The starting design was an 84-residue minibinder that sat with its third and fourth helices against a GIY-YIG domain-containing protein from Gammaproteobacteria. Every structure and outcome here was computed by a prediction model, and none was measured at the bench.

Target sequence: MVCRTEQDDEATIKVWSLYIIENRLGHLYTGVTTDVARRFREHQSDGGRCARSLRGKGPLRLRFSCLVGDKGRALSIERRVKKLSRSGRLAIIEKGQLPVD

Starting design: QSELEKKIKSLSASQFVKFLNKLIKKAKKQGVSKRVIRNIRKTAKQNEEQLPSPQNRYTMYEVFVRKFEKAAGKPIVMSEADIQ

The two are predicted to dock like this:
Amino acid sequence: MVCRTEQDDEATIKVWSLYIIENRLGHLYTGVTTDVARRFREHQSDGGRCARSLRGKGPLRLRFSCLVGDKGRALSIERRVKKLSRSGRLAIIEKGQLPVD
Amino acid sequence: QSELEKKIKSLSASQFVKFLNKLIKKAKKQGVSKRVIRNIRKTAKQNEEQLPSPQNRYTMYEVFVRKFEKAAGKPIVMSEADIQ
């Protein structure tokens, strides 16, 4: 049984983006967020909000970002991109677009 | 690849903002609250740097129209005529 009304959820609107960051060593990091600029700044700060795999490996470069949709879509796309080879992710960066589907 | 999708992808970023304002106007007429409208405008502003991409424009439109339809409880119809 649902204990509360979900009326406030109708007002919440979030558009998710997928992004790819390159670290100093040339390694690629894939993530999703509702605010690419904020998330990239958090990674650059090298603090607690920076992804563990990116810490200490600046300077960082934002190599790709695009809108992907709602959270469910973003999580699905993130999973698919993380399974790609390095060359597959480099192709996304080179073409400036995600694979079709 | 509907004709509407093609038209939306062909808009400039500034033309797309005008199109979004028409979508918002229709949503208001359908009874969507000022709170939902304000949130949509905030979200559009947060992502404005991504609007030069045709795919990003269409993705944003899809998310927004779907949210407005949920809030209104009925379809919100956009057509090529709304792209003026």

The binder covered two neighboring features of the target, a loop from D9 to V15 and a strand from S65 to G69. On helix 3, R35, V36 and N39 lay against target A11, while I40 and T43 touched target I13, with T43 also hydrogen bonding to its backbone. Q50 rested on target L67.

On helix 4, N56 hydrogen bonded to the backbone of target L67, T59 covered target L67 and V68, and V63 met target V15 and G69. F64 and K67 both touched target I13, K67 also bonded to the backbone of target D9 and T12, and R66 formed a salt bridge with target D70. Each mutant was made from the best design so far, called the parent, and all edits are in the binder.

I40L was predicted to reduce affinity relative to the parent. I40 had packed against target I13 from helix 3, and with leucine there the model could no longer place the binder reliably. The two side chains are equally large and similarly hydrophobic, so the trouble probably came from shape, since leucine branches one carbon farther out.

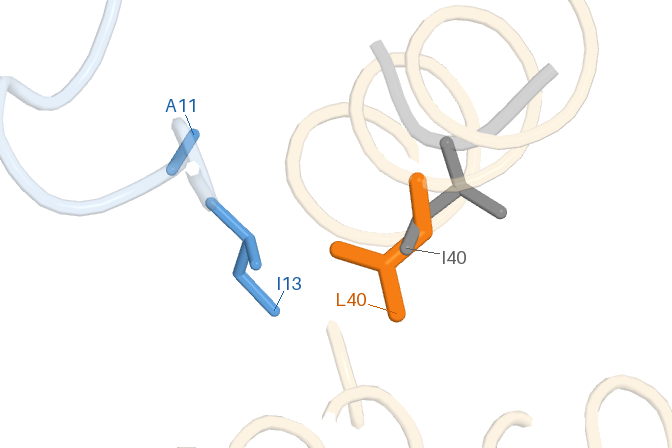
I40L beside target A11 and I13, with the old side chain in gray, the new one in orange and target residues in blue. Only one of the repeated predictions is pictured each time, with dashes for its possible hydrogen bonds; the discussion ignores those that don't recur across predictions.

In terms of predicted binding, R66K was neither a gain nor a loss, and the parent was kept. The arginine on helix 4 had paired with target D70, whereas the lysine kept the charge but found no lasting partner. That salt bridge apparently contributed little, as is common for ion pairs that compete with water.

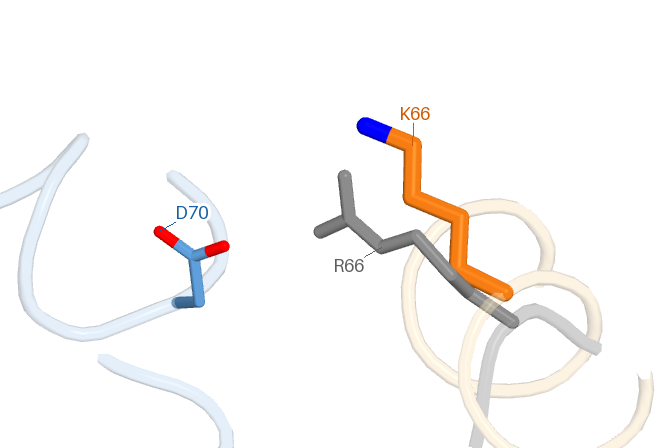
R66K shown with target D70.

One would expect V36G+T43M+N47T to bind more weakly than the parent. Along helix 3, V36 had touched target A11, T43 had bonded to the backbone of target I13, and N47 had grazed target L67. The mutant gave no dependable complex. Glycine removes packing and tends to loosen a helix, and methionine lacks threonine's hydroxyl, so either could have hurt, though the edits were not separated.

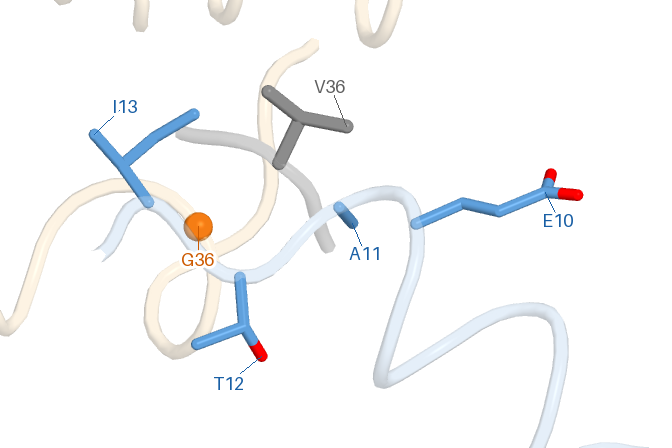
V36G beside target E10, A11, T12 and I13.

The Q50W+N56Y+M60F mutant was modelled as a weaker binder than the parent. All three original residues gathered around target L67: Q50 leaned on it, N56 bonded to its backbone, and M60 just reached it. With three aromatics there, the binding mode became uncertain. A leucine can be a good partner for rings, but this much bulk may have crowded the strand or displaced the hydrogen bond.

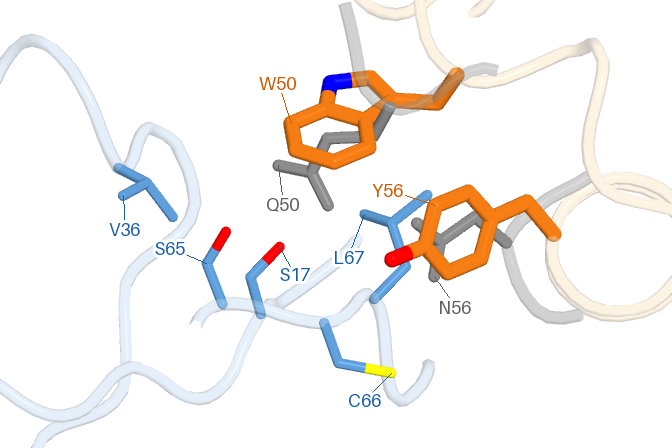
N56Y and Q50W near target S65, C66 and L67.

T59V+A71L likely favored complex formation, according to the model, and became the new parent. On helix 4, V59 covered target L67 and V68 just as threonine had, but with a methyl replacing the hydroxyl, a plausible match for two nonpolar neighbors. Farther along that helix, A71 had made no consistent contact, whereas L71 reached target E10. Either edit, or both, could account for the gain.

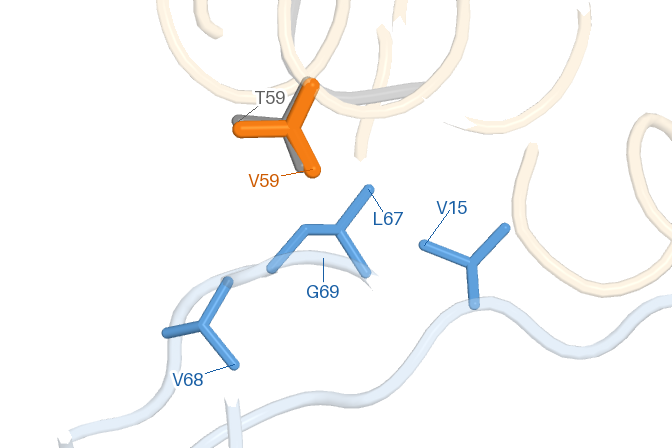
T59V among target V15, L67, V68 and G69.

V36S+V63I was predicted to reduce affinity sharply compared with this parent. V36 had rested on target A11 and V63 on target V15 and G69, and the mutant had no trustworthy placement. Serine gives up a nonpolar contact, while isoleucine adds a carbon where the helix faces a glycine and presumably runs close to the target backbone. The pair does not show which mattered more.

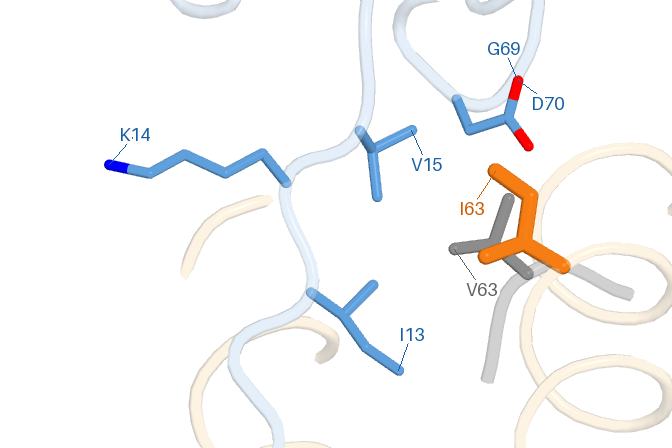
V63I with target I13, V15 and G69.

For computed binding, N56E was an improvement over the parent, and it was carried forward. Like the asparagine, this helix 4 glutamate touched target L67 and bonded to its backbone, but it also packed against target C66. Its extra length seems to have fitted the strand better. The gain came even though Q50 lost its contact with target L67 and K67 lost its backbone bonds to target D9 and T12.

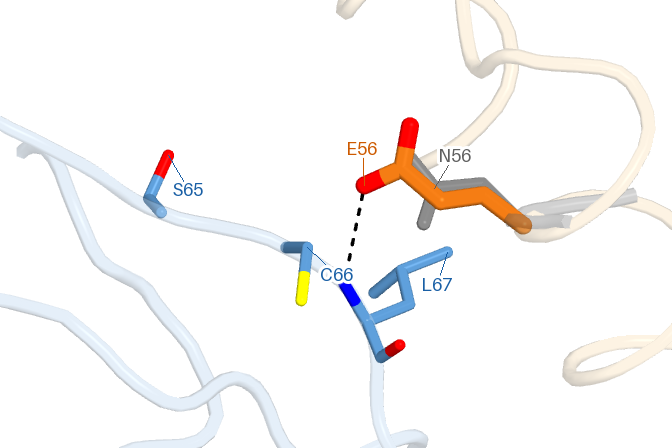
N56E alongside target S65, C66 and L67.

E56M+V63I would be expected to bind far more weakly than the parent. E56 had held target C66 and L67, and V63 now touched target I13 as well as V15 and G69. No convincing complex emerged for the mutant. Methionine offers length without glutamate's hydrogen bonding ability, although the presence of V63I in another large loss also cast suspicion on that edit.

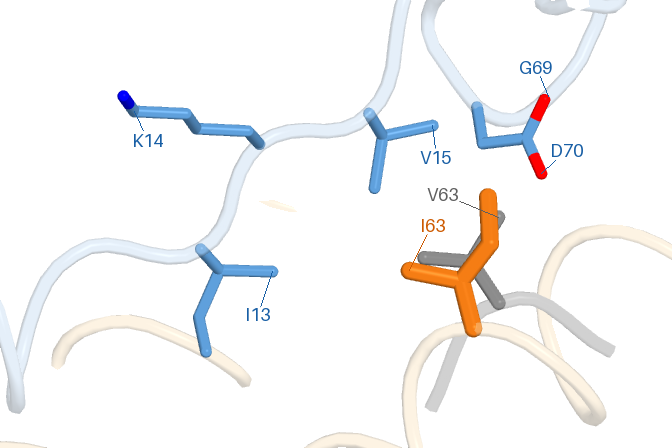
V63I, from E56M+V63I, facing target I13, V15 and G69.

The V59Y+M60L mutant was about level with the parent in predicted binding and was not adopted. On helix 4, Y59 kept valine's contacts with target L67 and V68 and added target R73, while L60 packed against target V15 and L67 where methionine had only brushed the former. Binder E62 gained a salt bridge to target R73, and K67 regained its bond to target T12. However, T43 lost its bond to target I13 and V63 lost touch with target V15, so the gains and losses may have cancelled.

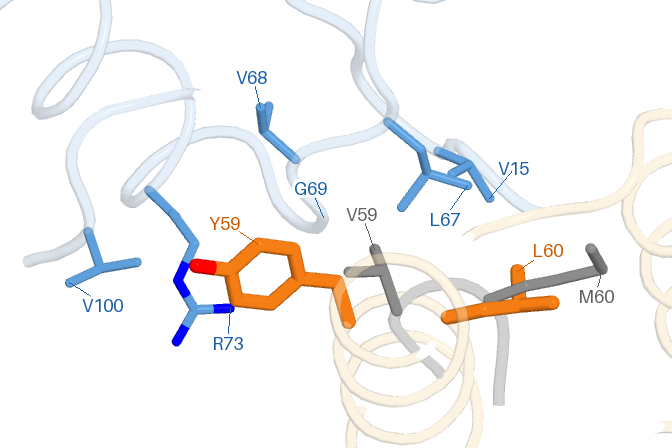
V59Y and M60L with target V15, L67, V68 and R73.

T43S+N47D+V59M likely disfavored complex formation, by a wide computed margin. In the parent, T43 bonded to the backbone of target I13, N47 lay on target L67, and V59 covered target L67 and V68. The mutant's contacts could not be read with confidence. Position 59 had just accommodated tyrosine, so size alone there is a poor explanation. A charged aspartate against leucine, or the loss of threonine's methyl, is at least as plausible.

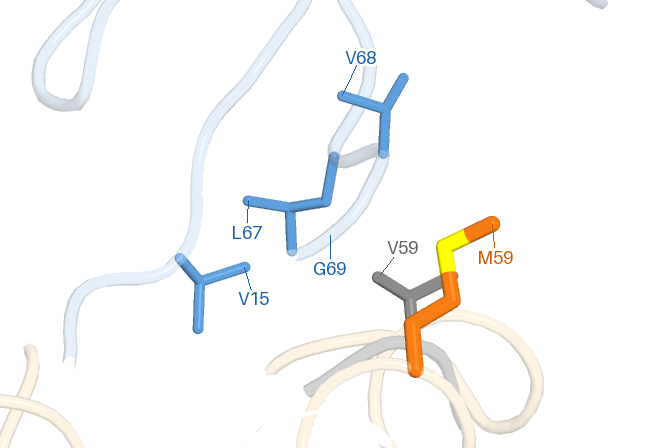
V59M near target V15, L67, V68 and G69.

V63W was predicted to lower affinity greatly relative to the parent. Valine had nestled among target I13, V15 and G69, and with tryptophan the model found no reliable way to seat the binder. This single edit suggests a tight space with no room for an indole, which also fits the losses seen in mutants carrying V63I.

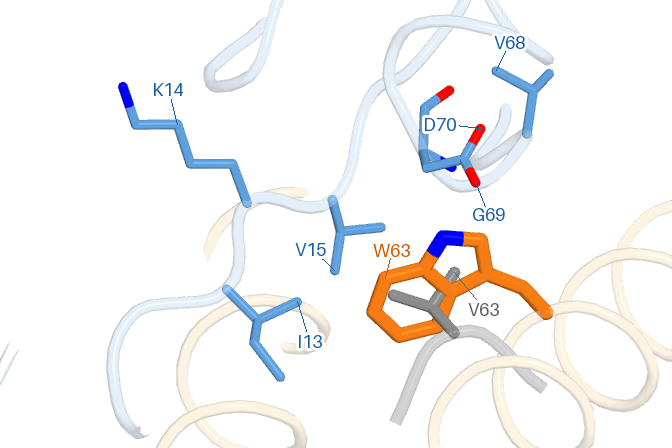
V63W among target I13, V15, V68 and G69.

In modelled binding, V36I+E56S+K67F was a long step backward from the parent. V36 had touched target A11, E56 had gripped the strand at target C66 and L67, and K67 had lain on target I13 while bonding to the backbone of target E10. The new complex was too uncertain to interpret. Serine may be too short to replace glutamate, and a phenylalanine side chain cannot donate lysine's hydrogen bond, so both ends of the interface may have suffered.

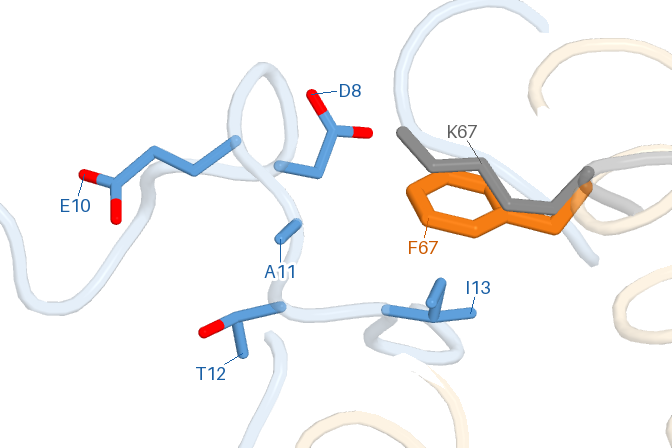
K67F near target E10, T12 and I13, with the mutant laid onto the parent's pose.

One would expect R35G+N39S+V63I to bind much less tightly than the parent. On helix 3, R35 had only skimmed target A11, and N39 target A11 and T12, whereas V63 was seated against target I13, V15 and G69. Again there was no credible binding mode. V63I is the recurring suspect, but it was not tested alone, and glycine and serine could also have weakened helix 3.

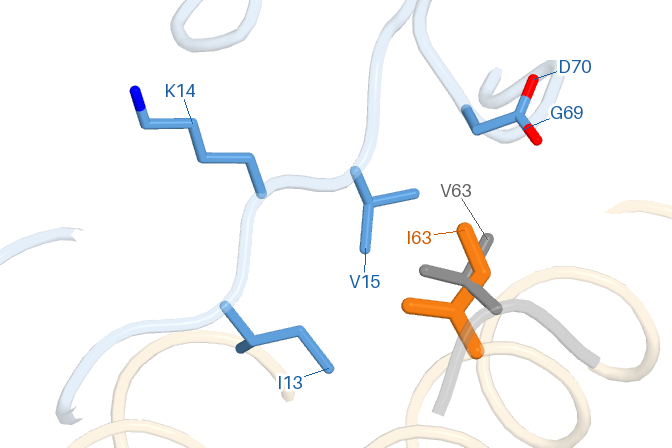
V63I, from R35G+N39S+V63I, beside target I13, V15 and G69.

The I40H+E56I+K67N mutant came out as a far weaker predicted binder than the parent. I40 and K67 had both touched target I13, and E56 and K67 had bonded to the backbone of target L67 and E10, respectively. The model could not settle on a placement. Possible causes include a polar ring against target I13, a nonpolar residue at 56, and an asparagine too short to match lysine's reach.

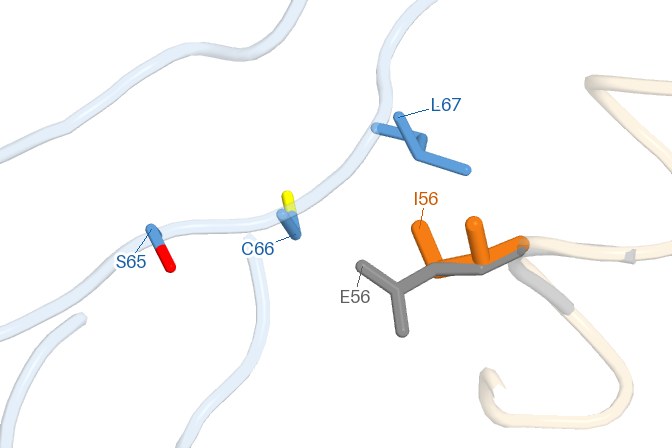
E56I by target S65, C66 and L67, with the mutant superimposed on the parent's pose.

N21R+T43Q+K67Y was computed to disfavor complex formation strongly. Position 21, on helix 2, had no stable target contact before or after. Q43 kept threonine's bond to the backbone of target I13 and added packing on target T12 and I13, and M60 gained contact with target L67. Y67 stayed on target I13 but lacked lysine's bond to target E10. That loss may have mattered, as may removing a positive charge beside an acidic loop, but the contacts do not explain so large a drop.

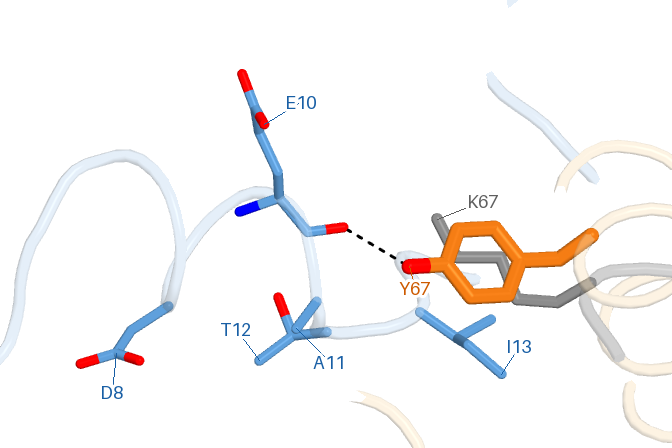
K67Y with target D8, E10, T12 and I13.

I40A+Q46R+E80A was predicted to enhance affinity greatly, and it became the parent. On helix 3, A40 only grazed target I13 where isoleucine had packed against it, but V36 now reached that residue and N39 bonded to its backbone. K67 also recovered its backbone bond to target D9. Q46 had lacked a regular partner, whereas R46 bonded to the backbone of target T34. Position 80, in a loop, made no steady contact either way. A smaller residue at 40 may have let the target loop settle closer, arginine may have added an anchor, and the more positive charge may suit this acidic site, but no edit was isolated.

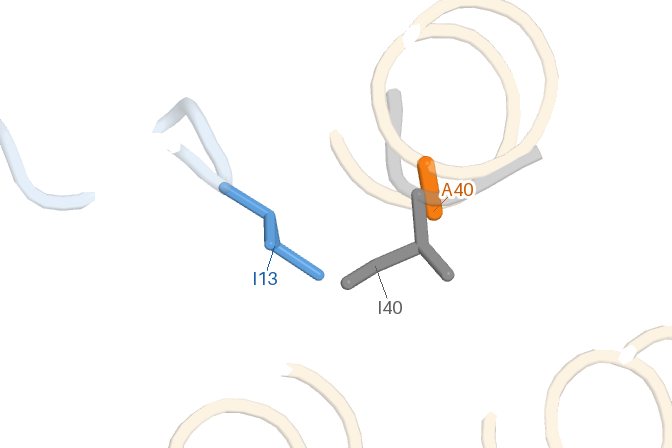
I40A next to target I13.

For predicted binding, R46Q+E56L+M60A was a major setback from the new parent. R46 had bonded to the backbone of target T34 and E56 to that of target L67, while M60 lightly touched target V15 and L67. The mutant could not be positioned with any certainty. Replacing two backbone-binding residues at once is a reasonable explanation, though shrinking M60 may also have left a gap.

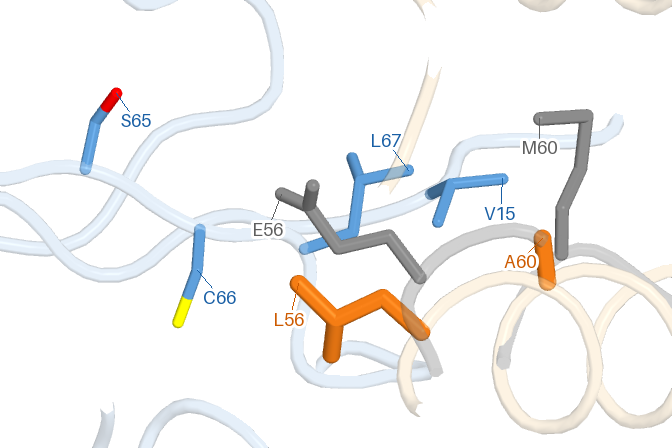
E56L and M60A with target V15, C66 and L67, the mutant overlaid on the parent's pose.

E56D+F68L would be expected to bind far more weakly than the parent. On helix 4, D56 still touched target L67 and bonded to its backbone, but lost glutamate's contact with target C66. L68 packed on target I13 as phenylalanine had, although V36 lost its hold on that residue. Aspartate's short reach echoes the earlier asparagine, and the smaller leucine may have loosened packing around the loop, but these modest changes only partly explain the size of the loss.

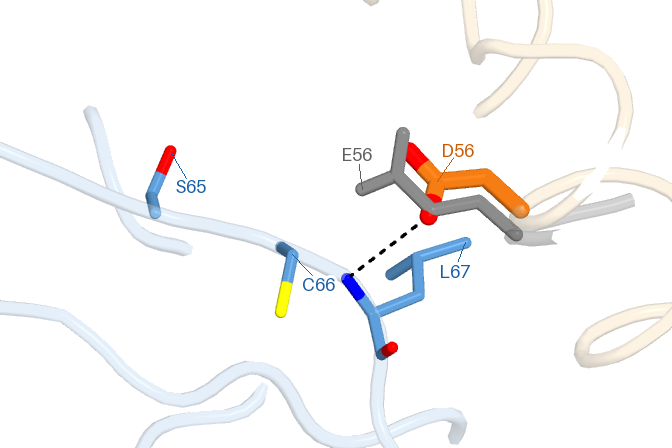
E56D alongside target S65, C66 and L67.

The best design overall was therefore I40A+Q46R+N56E+T59V+A71L+E80A, which had a confidently modelled interface and was predicted to bind far better than the start.

Final design: QSELEKKIKSLSASQFVKFLNKLIKKAKKQGVSKRVIRNARKTAKRNEEQLPSPQERYVMYEVFVRKFEKLAGKPIVMSAADIQ

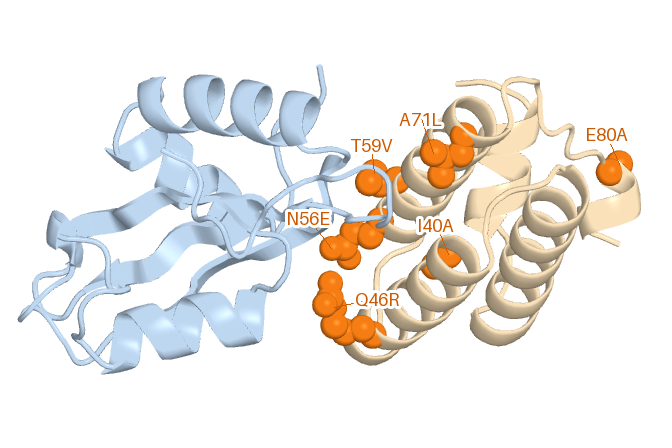
The whole final complex, with the target in pale blue, the binder in pale orange and side chains that differ from the start as orange spheres.

For this target, the predictions favor a binder that hydrogen bonds to exposed backbone around a closely fitted nonpolar center. At the strand, that means glutamate at binder position 56, long enough to touch target C66 while bonding to target L67, and the only edit to give a gain on its own. Valine suits position 59 over target L67 and V68, though tyrosine was tolerated alongside M60L. Position 63, against target V15 and G69, did best as a compact valine.

At the loop, the favored design surrounds target I13 with binder V36, F64 and F68, and bonds to its backbone through N39 and T43. Long, positive side chains at 67 and 46 reach the backbone of target D9 and T34, and position 40 is small, with the caveat that A40 and R46 arrived together. The salt bridge to target D70 appeared dispensable. The predictions argue most directly against tryptophan at 63 and leucine at 40. From combined edits, they also caution against isoleucine at 63, short or nonpolar residues at 56, a cluster of aromatics around target L67, and giving up the lysine at 67.